The binder covers a surface where helix meets sheet on a NIPSNAP domain-containing protein from Actinomycetes. Leucines and a tryptophan lie there alongside charged and polar side chains.

Target sequence: MIYEVREYVAVPGRLPAIIKLFREVTLPLFDRHGMKVVSVGRTSFGDNSFNELVYVLQFSDLAELDAKWTAFLGDDDWADALSTYEADGPLHQSIRRRLVDPSPFSDA

Starting minibinder, 73 residues: SSAFLKSLDFDEKEYERFFVAHKDDEEKILQYLDREYHRLISSSGGGGLSDSQEEQIFRYFIRLFVRLEEKYQ

The predicted pose of the binder on its target:
């Protein structure tokens, strides 16, 4: 069991486009490729408030993570969406990425 | 891209030797890759990488770990 935490800080003014991309394309494609979304949301208070999207994926192991991301990134619908949504420049100015091991808290 | 990943200051052969030497200690192997990842994305180890390039390095190291697990299982 492993979680992947991703934090997207938007280019100023571009967070609504990121949210639209997630609602219309990214989340449906995660579902198509069997990528379990534990949570997804906009940071509403604290660092990067109202300018950041945070989401968490769950995988059984790193092999599943690699295989499913490879399939997602190779999906033509994803490439088409990126071409459309980033036609006028990048959507995010930074991404933070973490793999999180829950095993110390298993059975807690 | 493939050209960018081939240009990385990363010694796959040295990593493979470390992997084999510590194959029963996954945490130590991931710590090795984590140190290399941070070295490559930092301004002191490289310079001016885009977020897309950092993503490629992140995914490359995960794929490399998975491939060596399969090879040496």
């Amino acid at each position: 069991m492993i979680y992947e935490v991703r934090e997207y800080v938007a280019v100023p003014g571009r967070l609504p486009a990121i949210i639209k991309l997630f609602r219309e394309v990214t989340l449906p494609l995660f579902d198509r490729h069997g990528m379990k979304v534990v949570s997804v949301g906009r940071t509403s208070f604290g660092d990067n408030s109202f300018n950041e999207l945070v989401y968490v994926l769950q995988f059984s192991d790193l092999a599943e993570l690699d295989a499913k991301w490879t399939a997602f990134l190779g999906d033509d619908d994803w490439a088409d969406a990126l071409s459309t949504y980033e036609a006028d420049g990048p959507l995010h100015q930074s991404i933070r990425r973490r793999l999180v091991d829950p095993s110390p808290f298993s059975d807690a | 891209s493939s050209a960018f990943l081939k240009s990385l200051d990363f010694d796959e052969k040295e990593y493979e030797r470390f992997f084999v030497a510590h194959k029963d200690d996954e945490e130590k192997i991931l710590q090795y890759l984590d140190r290399e990842y941070h070295r490559l994305i930092s301004s002191s180890g490289g310079g001016g990488l885009s977020d897309s390039q950092e993503e490629q390095i992140f995914r490359y190291f995960i794929r490399l770990f998975v491939r060596l697990e399969e090879k040496y299982q």

The helical side of the site includes target L62, L65, D66, W69, T70 and L73, while the strands contribute E4, R6 and Q93 through L99. The binder meets them mainly with its fourth helix. All structures and changes in binding here come from computation, not experiment. Each trial mutates the working design, the best binder so far, and is compared with it.

## Trial 1

Problem: Binder D51 rests against target H92 and S94, hydrogen-bonds to the S94 backbone, and uses its own backbone to bond with R97. What does D51S do?

Solution: It gives a predicted gain and enters the working design. S51 keeps the backbone bond and now packs against target I95. A compact, uncharged residue may fit more easily beside this strand.

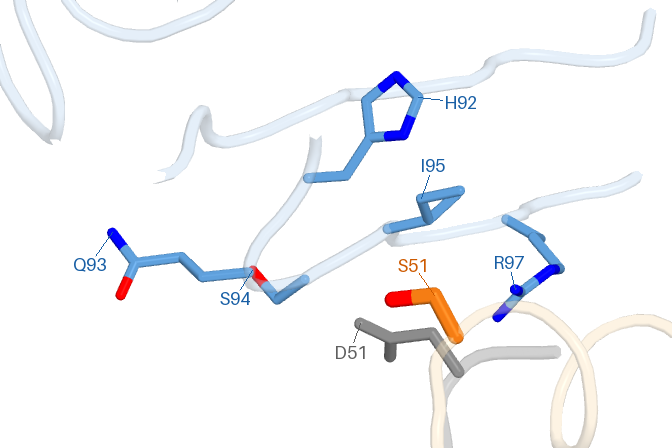
D51S, with the old side chain gray, the new one orange, and target H92, Q93, S94, I95 and R97 blue. The close-ups each come from a single predicted structure, whose polar contacts are dashed; the discussion ignores those that don't recur across predictions.

## Trial 2

Problem: Binder F61 lies in the fourth helix but has no lasting contact with the target. Does F61L matter?

Solution: The predicted effect is neutral, so F61 stays. Leucine also finds no steady partner, which probably explains the tolerance. Elsewhere, binder S51 trades packing against target I95 for a hydrogen bond to its backbone.

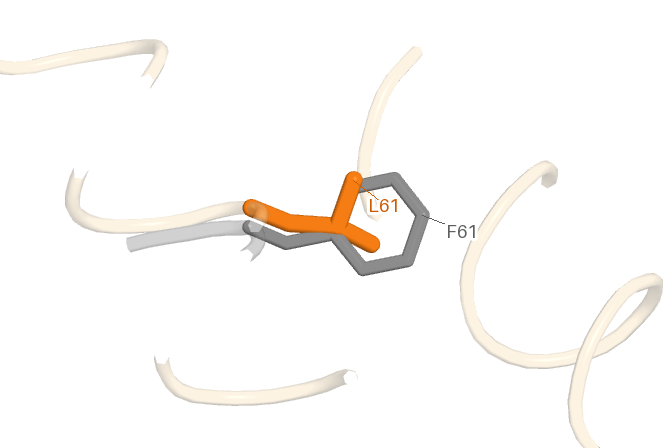
F61L, with no target residue near enough to be drawn.

## Trial 3

Problem: Binder E54 forms a salt bridge with target R97. How does E54W fare?

Solution: It underperforms in silico and is dropped. Tryptophan lies against R97 but cannot pair with its charge, a likely cause of the loss. Packing also disappears between binder S51 and target I95, and between binder E55 and target R97.

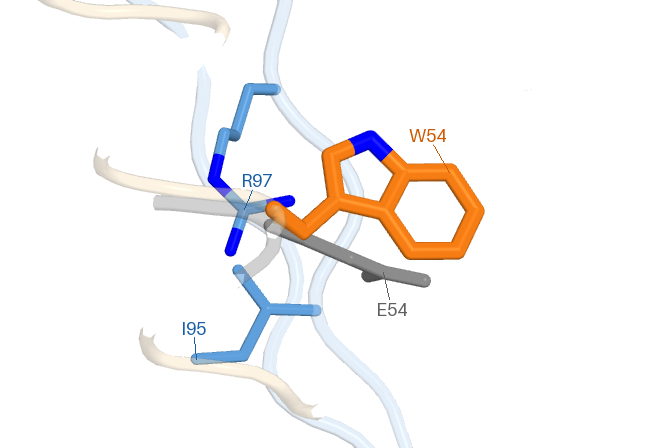
E54W beside target I95 and R97.

## Trial 4

Problem: Binder E54 pairs with target R97. Binder R59 forms a salt bridge with target D66, hydrogen-bonds to T70 and touches W69 and L73. What follows from E54Q/R59P?

Solution: A large predicted loss follows, and neither mutation is kept. The binder cannot be placed reliably. Proline probably disrupts the helix while glutamine removes a charge pair, but their shares cannot be separated.

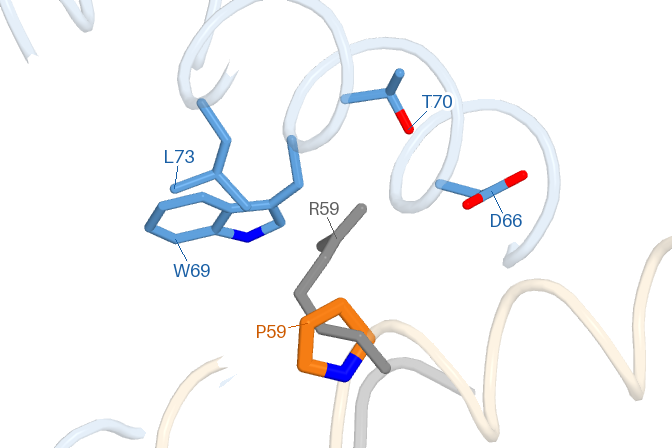
R59P with target D66, W69, T70 and L73.

## Trial 5

Problem: Binder E55 forms salt bridges with target R6 and R97 and leans on the latter, while binder R59 contacts target D66, W69, T70 and L73. What is the effect of E55D/R59F?

Solution: The pair is predicted to stabilize the complex, and both mutations are carried forward. The shorter D55 retains the salt bridges, and F59 packs against target L65, W69 and L73. An aromatic ring plausibly suits this hydrophobic patch better than arginine, though neither mutation is tested alone.

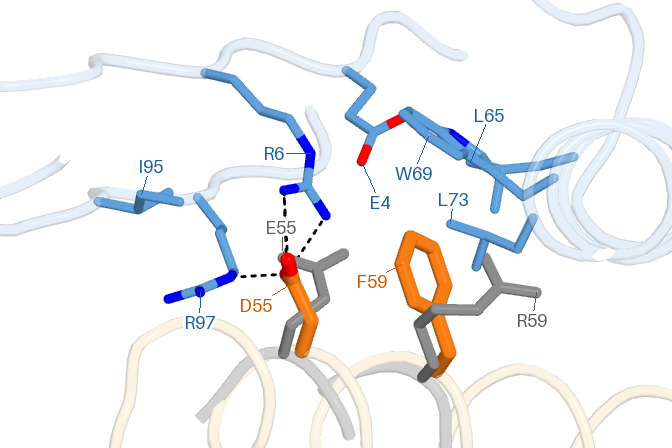
E55D/R59F among target R6, L65, W69, L73 and R97.

## Trial 6

Problem: Binder S51 touches target I95 and bonds through its backbone to R97, and binder D55 pairs with target R6 and R97. What happens with S51D/D55E, which restores the starting residues?

Solution: The predicted effect is strongly negative, so S51 and D55 remain. The backbone bond and salt bridges survive, and the variant even adds packing against target S94 and R97. The contacts do not explain the loss, although its direction agrees with trial 1.

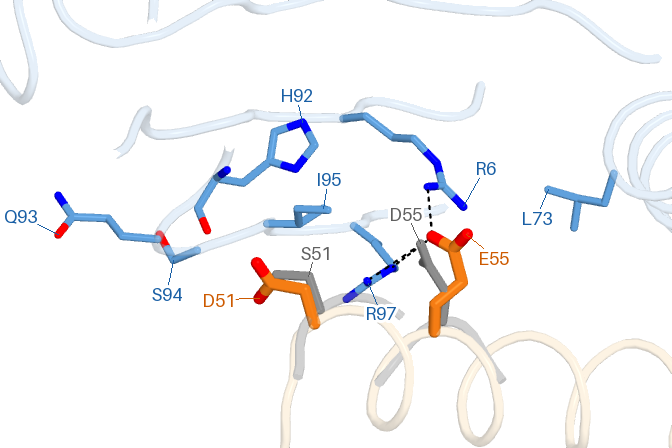
S51D/D55E near target R6, S94, I95 and R97.

## Trial 7

Problem: Binder F58 lies against target R97 and L99, and binder F59 against target L65, W69 and L73. How does F58E/F59I compare?

Solution: It underperforms badly in silico and is discarded. No dependable bound arrangement emerges. Removing both rings probably strips away much of the nonpolar packing, and glutamate would put a charge near target L99.

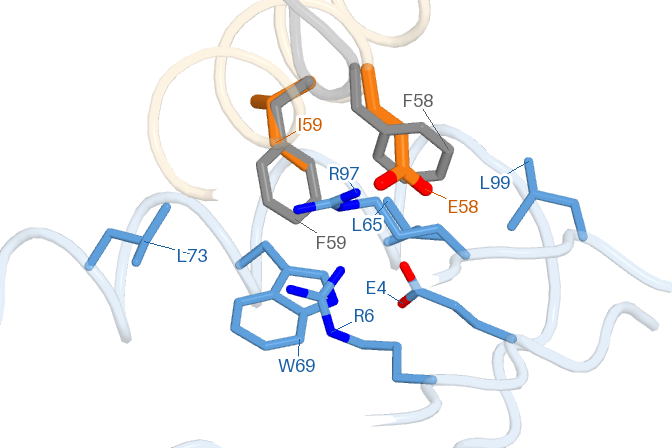
F58E/F59I with target L65, W69, L73, R97 and L99.

## Trial 8

Problem: Binder D55 pairs with target R6 and R97, while binder F59 covers the patch around target W69. What does D55F/F59H bring?

Solution: It brings a large predicted loss and is set aside. F55 touches target W69, L73 and R97, while H59 touches target W69 and T70 and hydrogen-bonds to D66. Binder I62 shifts from target L65 to L62. These contacts apparently cannot replace the salt bridges and the packing of F59.

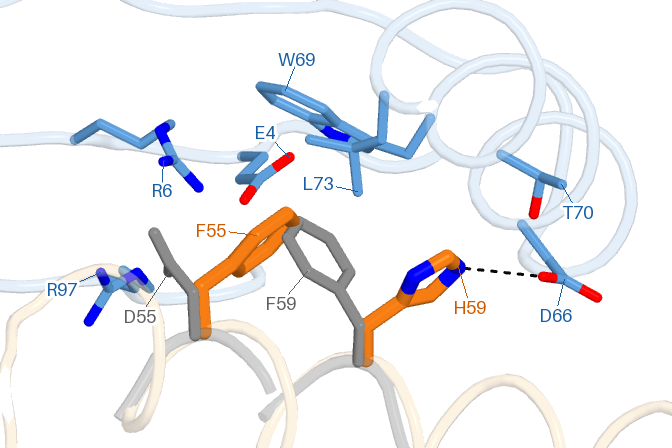
D55F/F59H among target R6, D66, W69, T70, L73 and R97.

## Trial 9

Problem: Binder D55 again starts beside the target arginines, and binder F59 on target L65, W69 and L73. What about the small polar pair D55T/F59S?

Solution: This is expected to hurt greatly, and the working design stands. The binder's position becomes uncertain. Short hydroxyl side chains presumably neither balance the arginines nor cover the hydrophobic patch.

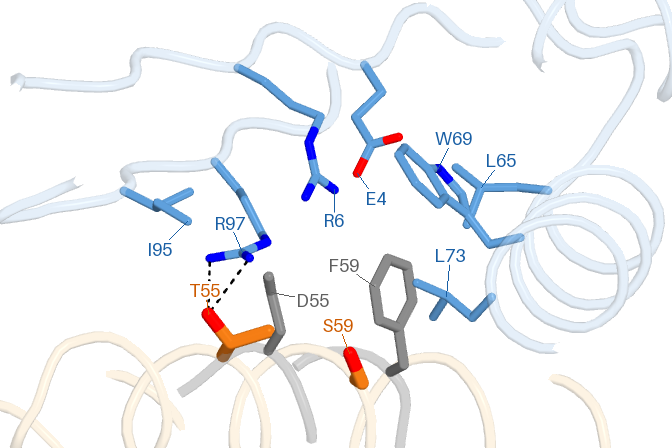
D55T/F59S with target R6, L65, W69, L73 and R97.

## Trial 10

Problem: Binder E54 and D55 both form salt bridges with target R97, and D55 also reaches target R6. What results from E54L/D55H?

Solution: The pair is predicted to destabilize the complex severely and is not adopted. The modelled placement is too uncertain to assign contacts. Losing both acids likely leaves the target arginines without countercharges from the binder.

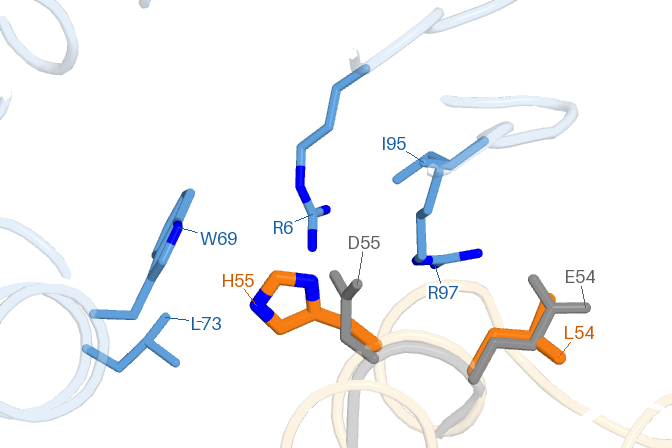
E54L/D55H laid onto the earlier design's pose, near target R6, W69, L73, I95 and R97.

## Trial 11

Problem: Binder R63 packs against target D66, forms a salt bridge with it and hydrogen-bonds to T70. Does R63K change anything?

Solution: Predicted binding is essentially unchanged, and R63 stays. Lysine reproduces these contacts, suggesting that either long, positive side chain can serve.

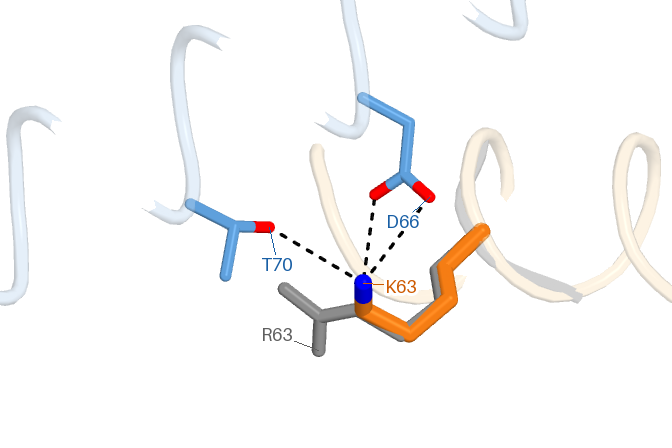
R63K beside target D66 and T70.

## Trial 12

Problem: The ring of binder F58 rests on target R97 and L99. What does F58H do?

Solution: It causes a large predicted loss and is rejected. Histidine keeps contact with R97 but loses L99. New hydrogen bonds, from binder Y37 to target R97 and from binder S51 to the target I95 backbone, do not compensate. The site seems to need a larger, less polar ring.

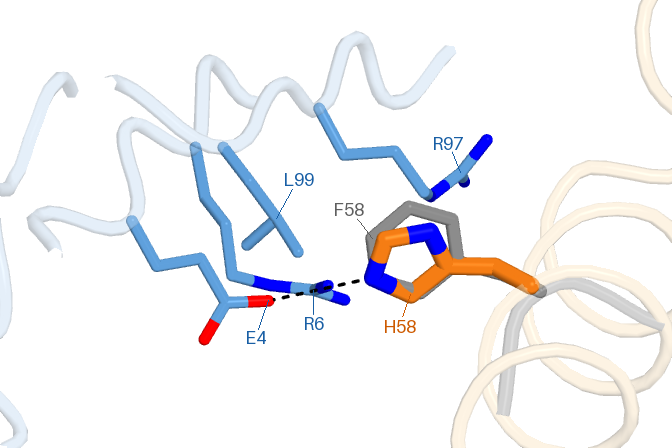
F58H with target E4, R6, R97 and L99.

## Trial 13

Problem: Binder S51 sits by target I95 and R97, and binder I62 packs against target L65 and L99. How does S51Y/I62W perform?

Solution: It underperforms by a wide margin in silico and is dropped. No convincing bound position is found. Added bulk may keep the helix from seating, but either mutation could be responsible.

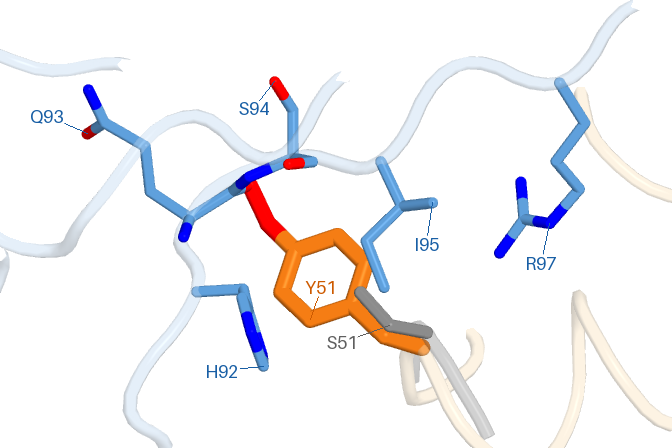
S51Y beside target H92, Q93, S94, I95 and R97.

## Trial 14

Problem: Binder I62 presents a branched side chain to target L65 and L99. What is the effect of I62M?

Solution: The predicted effect is negative, so I62 remains. Methionine touches the same residues, and the contacts alone offer no explanation. Its more flexible chain may cost more to hold in place.

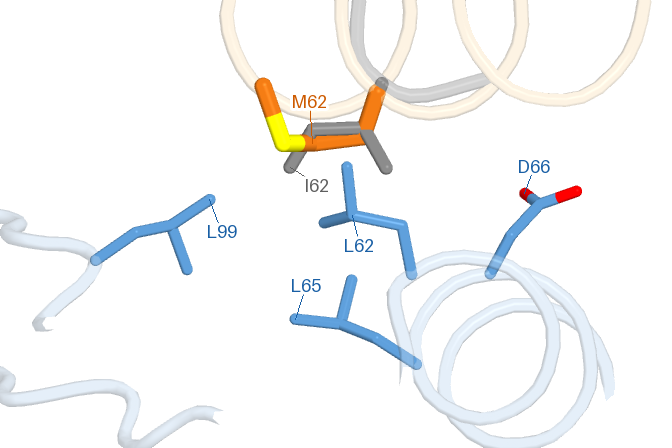
I62M among target L62, L65, D66 and L99.

## Trial 15

Problem: Binder F65, late in the fourth helix, packs against target L62. What follows from F65P?

Solution: The mutation is expected to hurt severely and is not kept. Proline only grazes L62. It also lacks the amide hydrogen needed for helical hydrogen bonding, so lost packing and a distorted helix may both contribute.

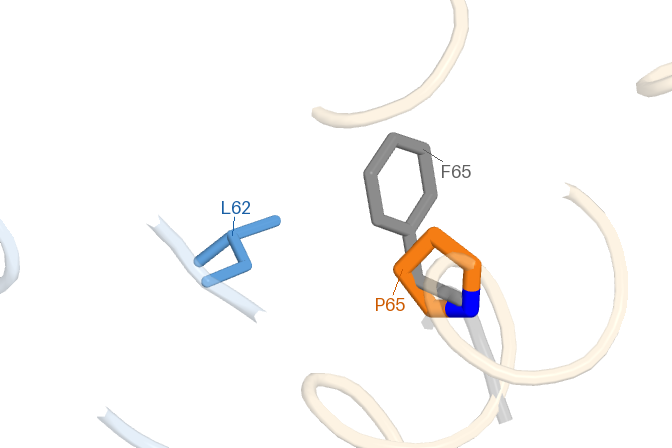
F65P next to target L62.

## Trial 16

Problem: Binder S51 contacts target I95 and R97, and binder F59 spans target L65, W69 and L73. How does S51F/F59L fare?

Solution: It gives a predicted loss, leaving the working design unchanged. F51 keeps the backbone bond and spreads across target H92 through I95, but L59 reaches only target W69. Binder I62 moves from target L65 to L62, and binder Y37 gains a hydrogen bond to target R97. Thinner coverage of the hydrophobic patch may be the cause, though bulk at position 51 could also matter.

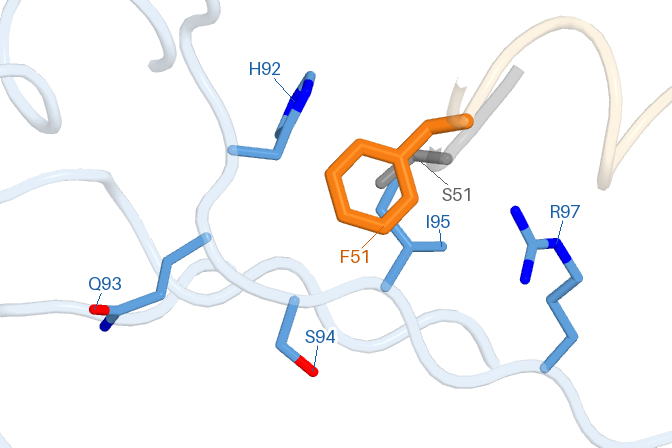
S51F with target H92, Q93, S94, I95 and R97.

## Trial 17

Problem: Binder F58 covers target R97 and L99. What happens with F58S?

Solution: It is predicted to destabilize the complex greatly and is discarded. Serine hydrogen-bonds to R97, but that arginine loses its salt bridges with binder E54 and D55 and its bond to the binder S51 backbone. Some new packing appears against target S94, I95 and R97. The ring may both cover L99 and hold R97 in place for its other partners.

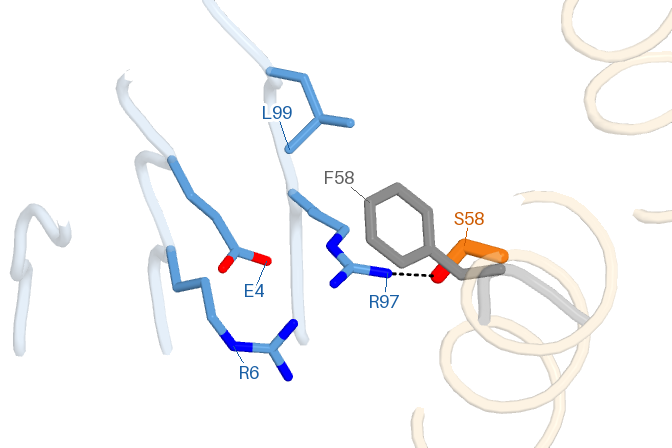
F58S near target E4, R6, R97 and L99.

## Trial 18

Problem: Binder S51 touches target I95 and bonds through its backbone to R97, while binder F58 lies on target R97 and L99. What does S51P/F58W do?

Solution: It outperforms the working design in silico and replaces it. P51 packs against target H92, S94 and I95 and keeps the backbone bond. W58 covers target E4, R97, R98 and L99 and hydrogen-bonds to E4. Binder Y37 gains a hydrogen bond to target R97, while binder I62 loses touch with target L99. The indole plausibly helps by combining a broad face with a hydrogen-bond donor, and proline is generally easier to accommodate near the start of a helix. Neither mutation can be credited alone.

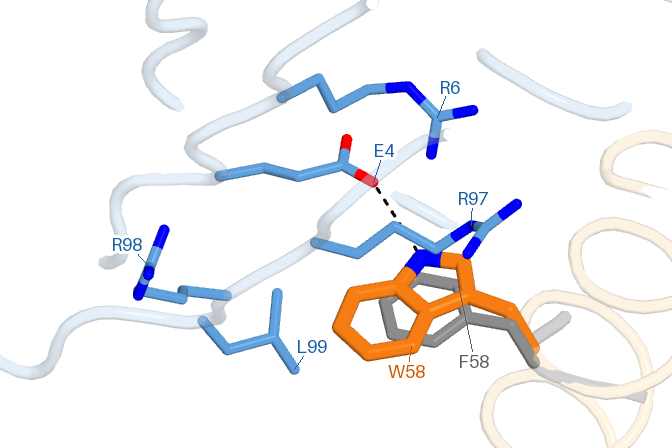
F58W with target E4, R6, R97, R98 and L99.

## The resulting design

The best design comes from trial 18. It carries D51P/E55D/F58W/R59F relative to the start, with a large predicted gain and a confidently modelled interface.

Final sequence: SSAFLKSLDFDEKEYERFFVAHKDDEEKILQYLDREYHRLISSSGGGGLSPSQEDQIWFYFIRLFVRLEEKYQ

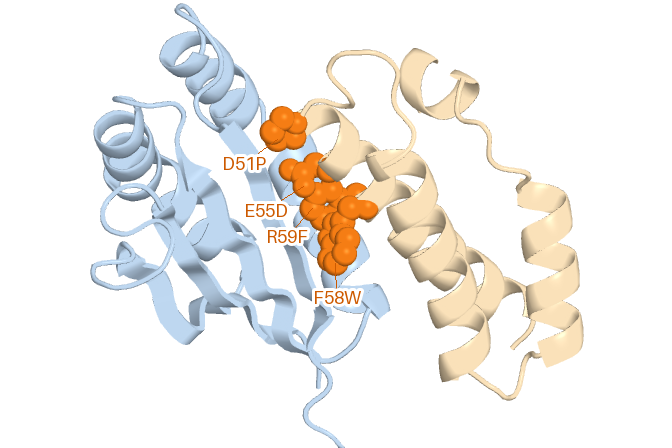
The whole final complex, with the target pale blue, the binder pale orange and the side chains that differ from the start as orange spheres.

## What this target wants

On the strand side, the predictions favor surrounding target R97. Acids at binder positions 54 and 55 pair with it, D55 also engages target R6, and binder Y37 adds a hydrogen bond. Position 58 calls for a large aromatic that reaches target L99. Position 51 does best with a compact, uncharged residue: serine, or proline in company with W58.

On the helical side, they favor binder F59 against target L65, W69 and L73, isoleucine at binder position 62, and arginine or lysine at 63 facing target D66. Binder F65 and V66 cover target L62, although V66 is never varied.

The predictions argue against removing the acids at 54 and 55, placing small or strongly polar residues at 58 or 59, and putting proline within the body of the binding helix. Bulky aromatics at 51 or 62 also accompany predicted losses. The evidence on those aromatics, and on positions 55 and 59, comes only from paired mutations and is therefore less certain.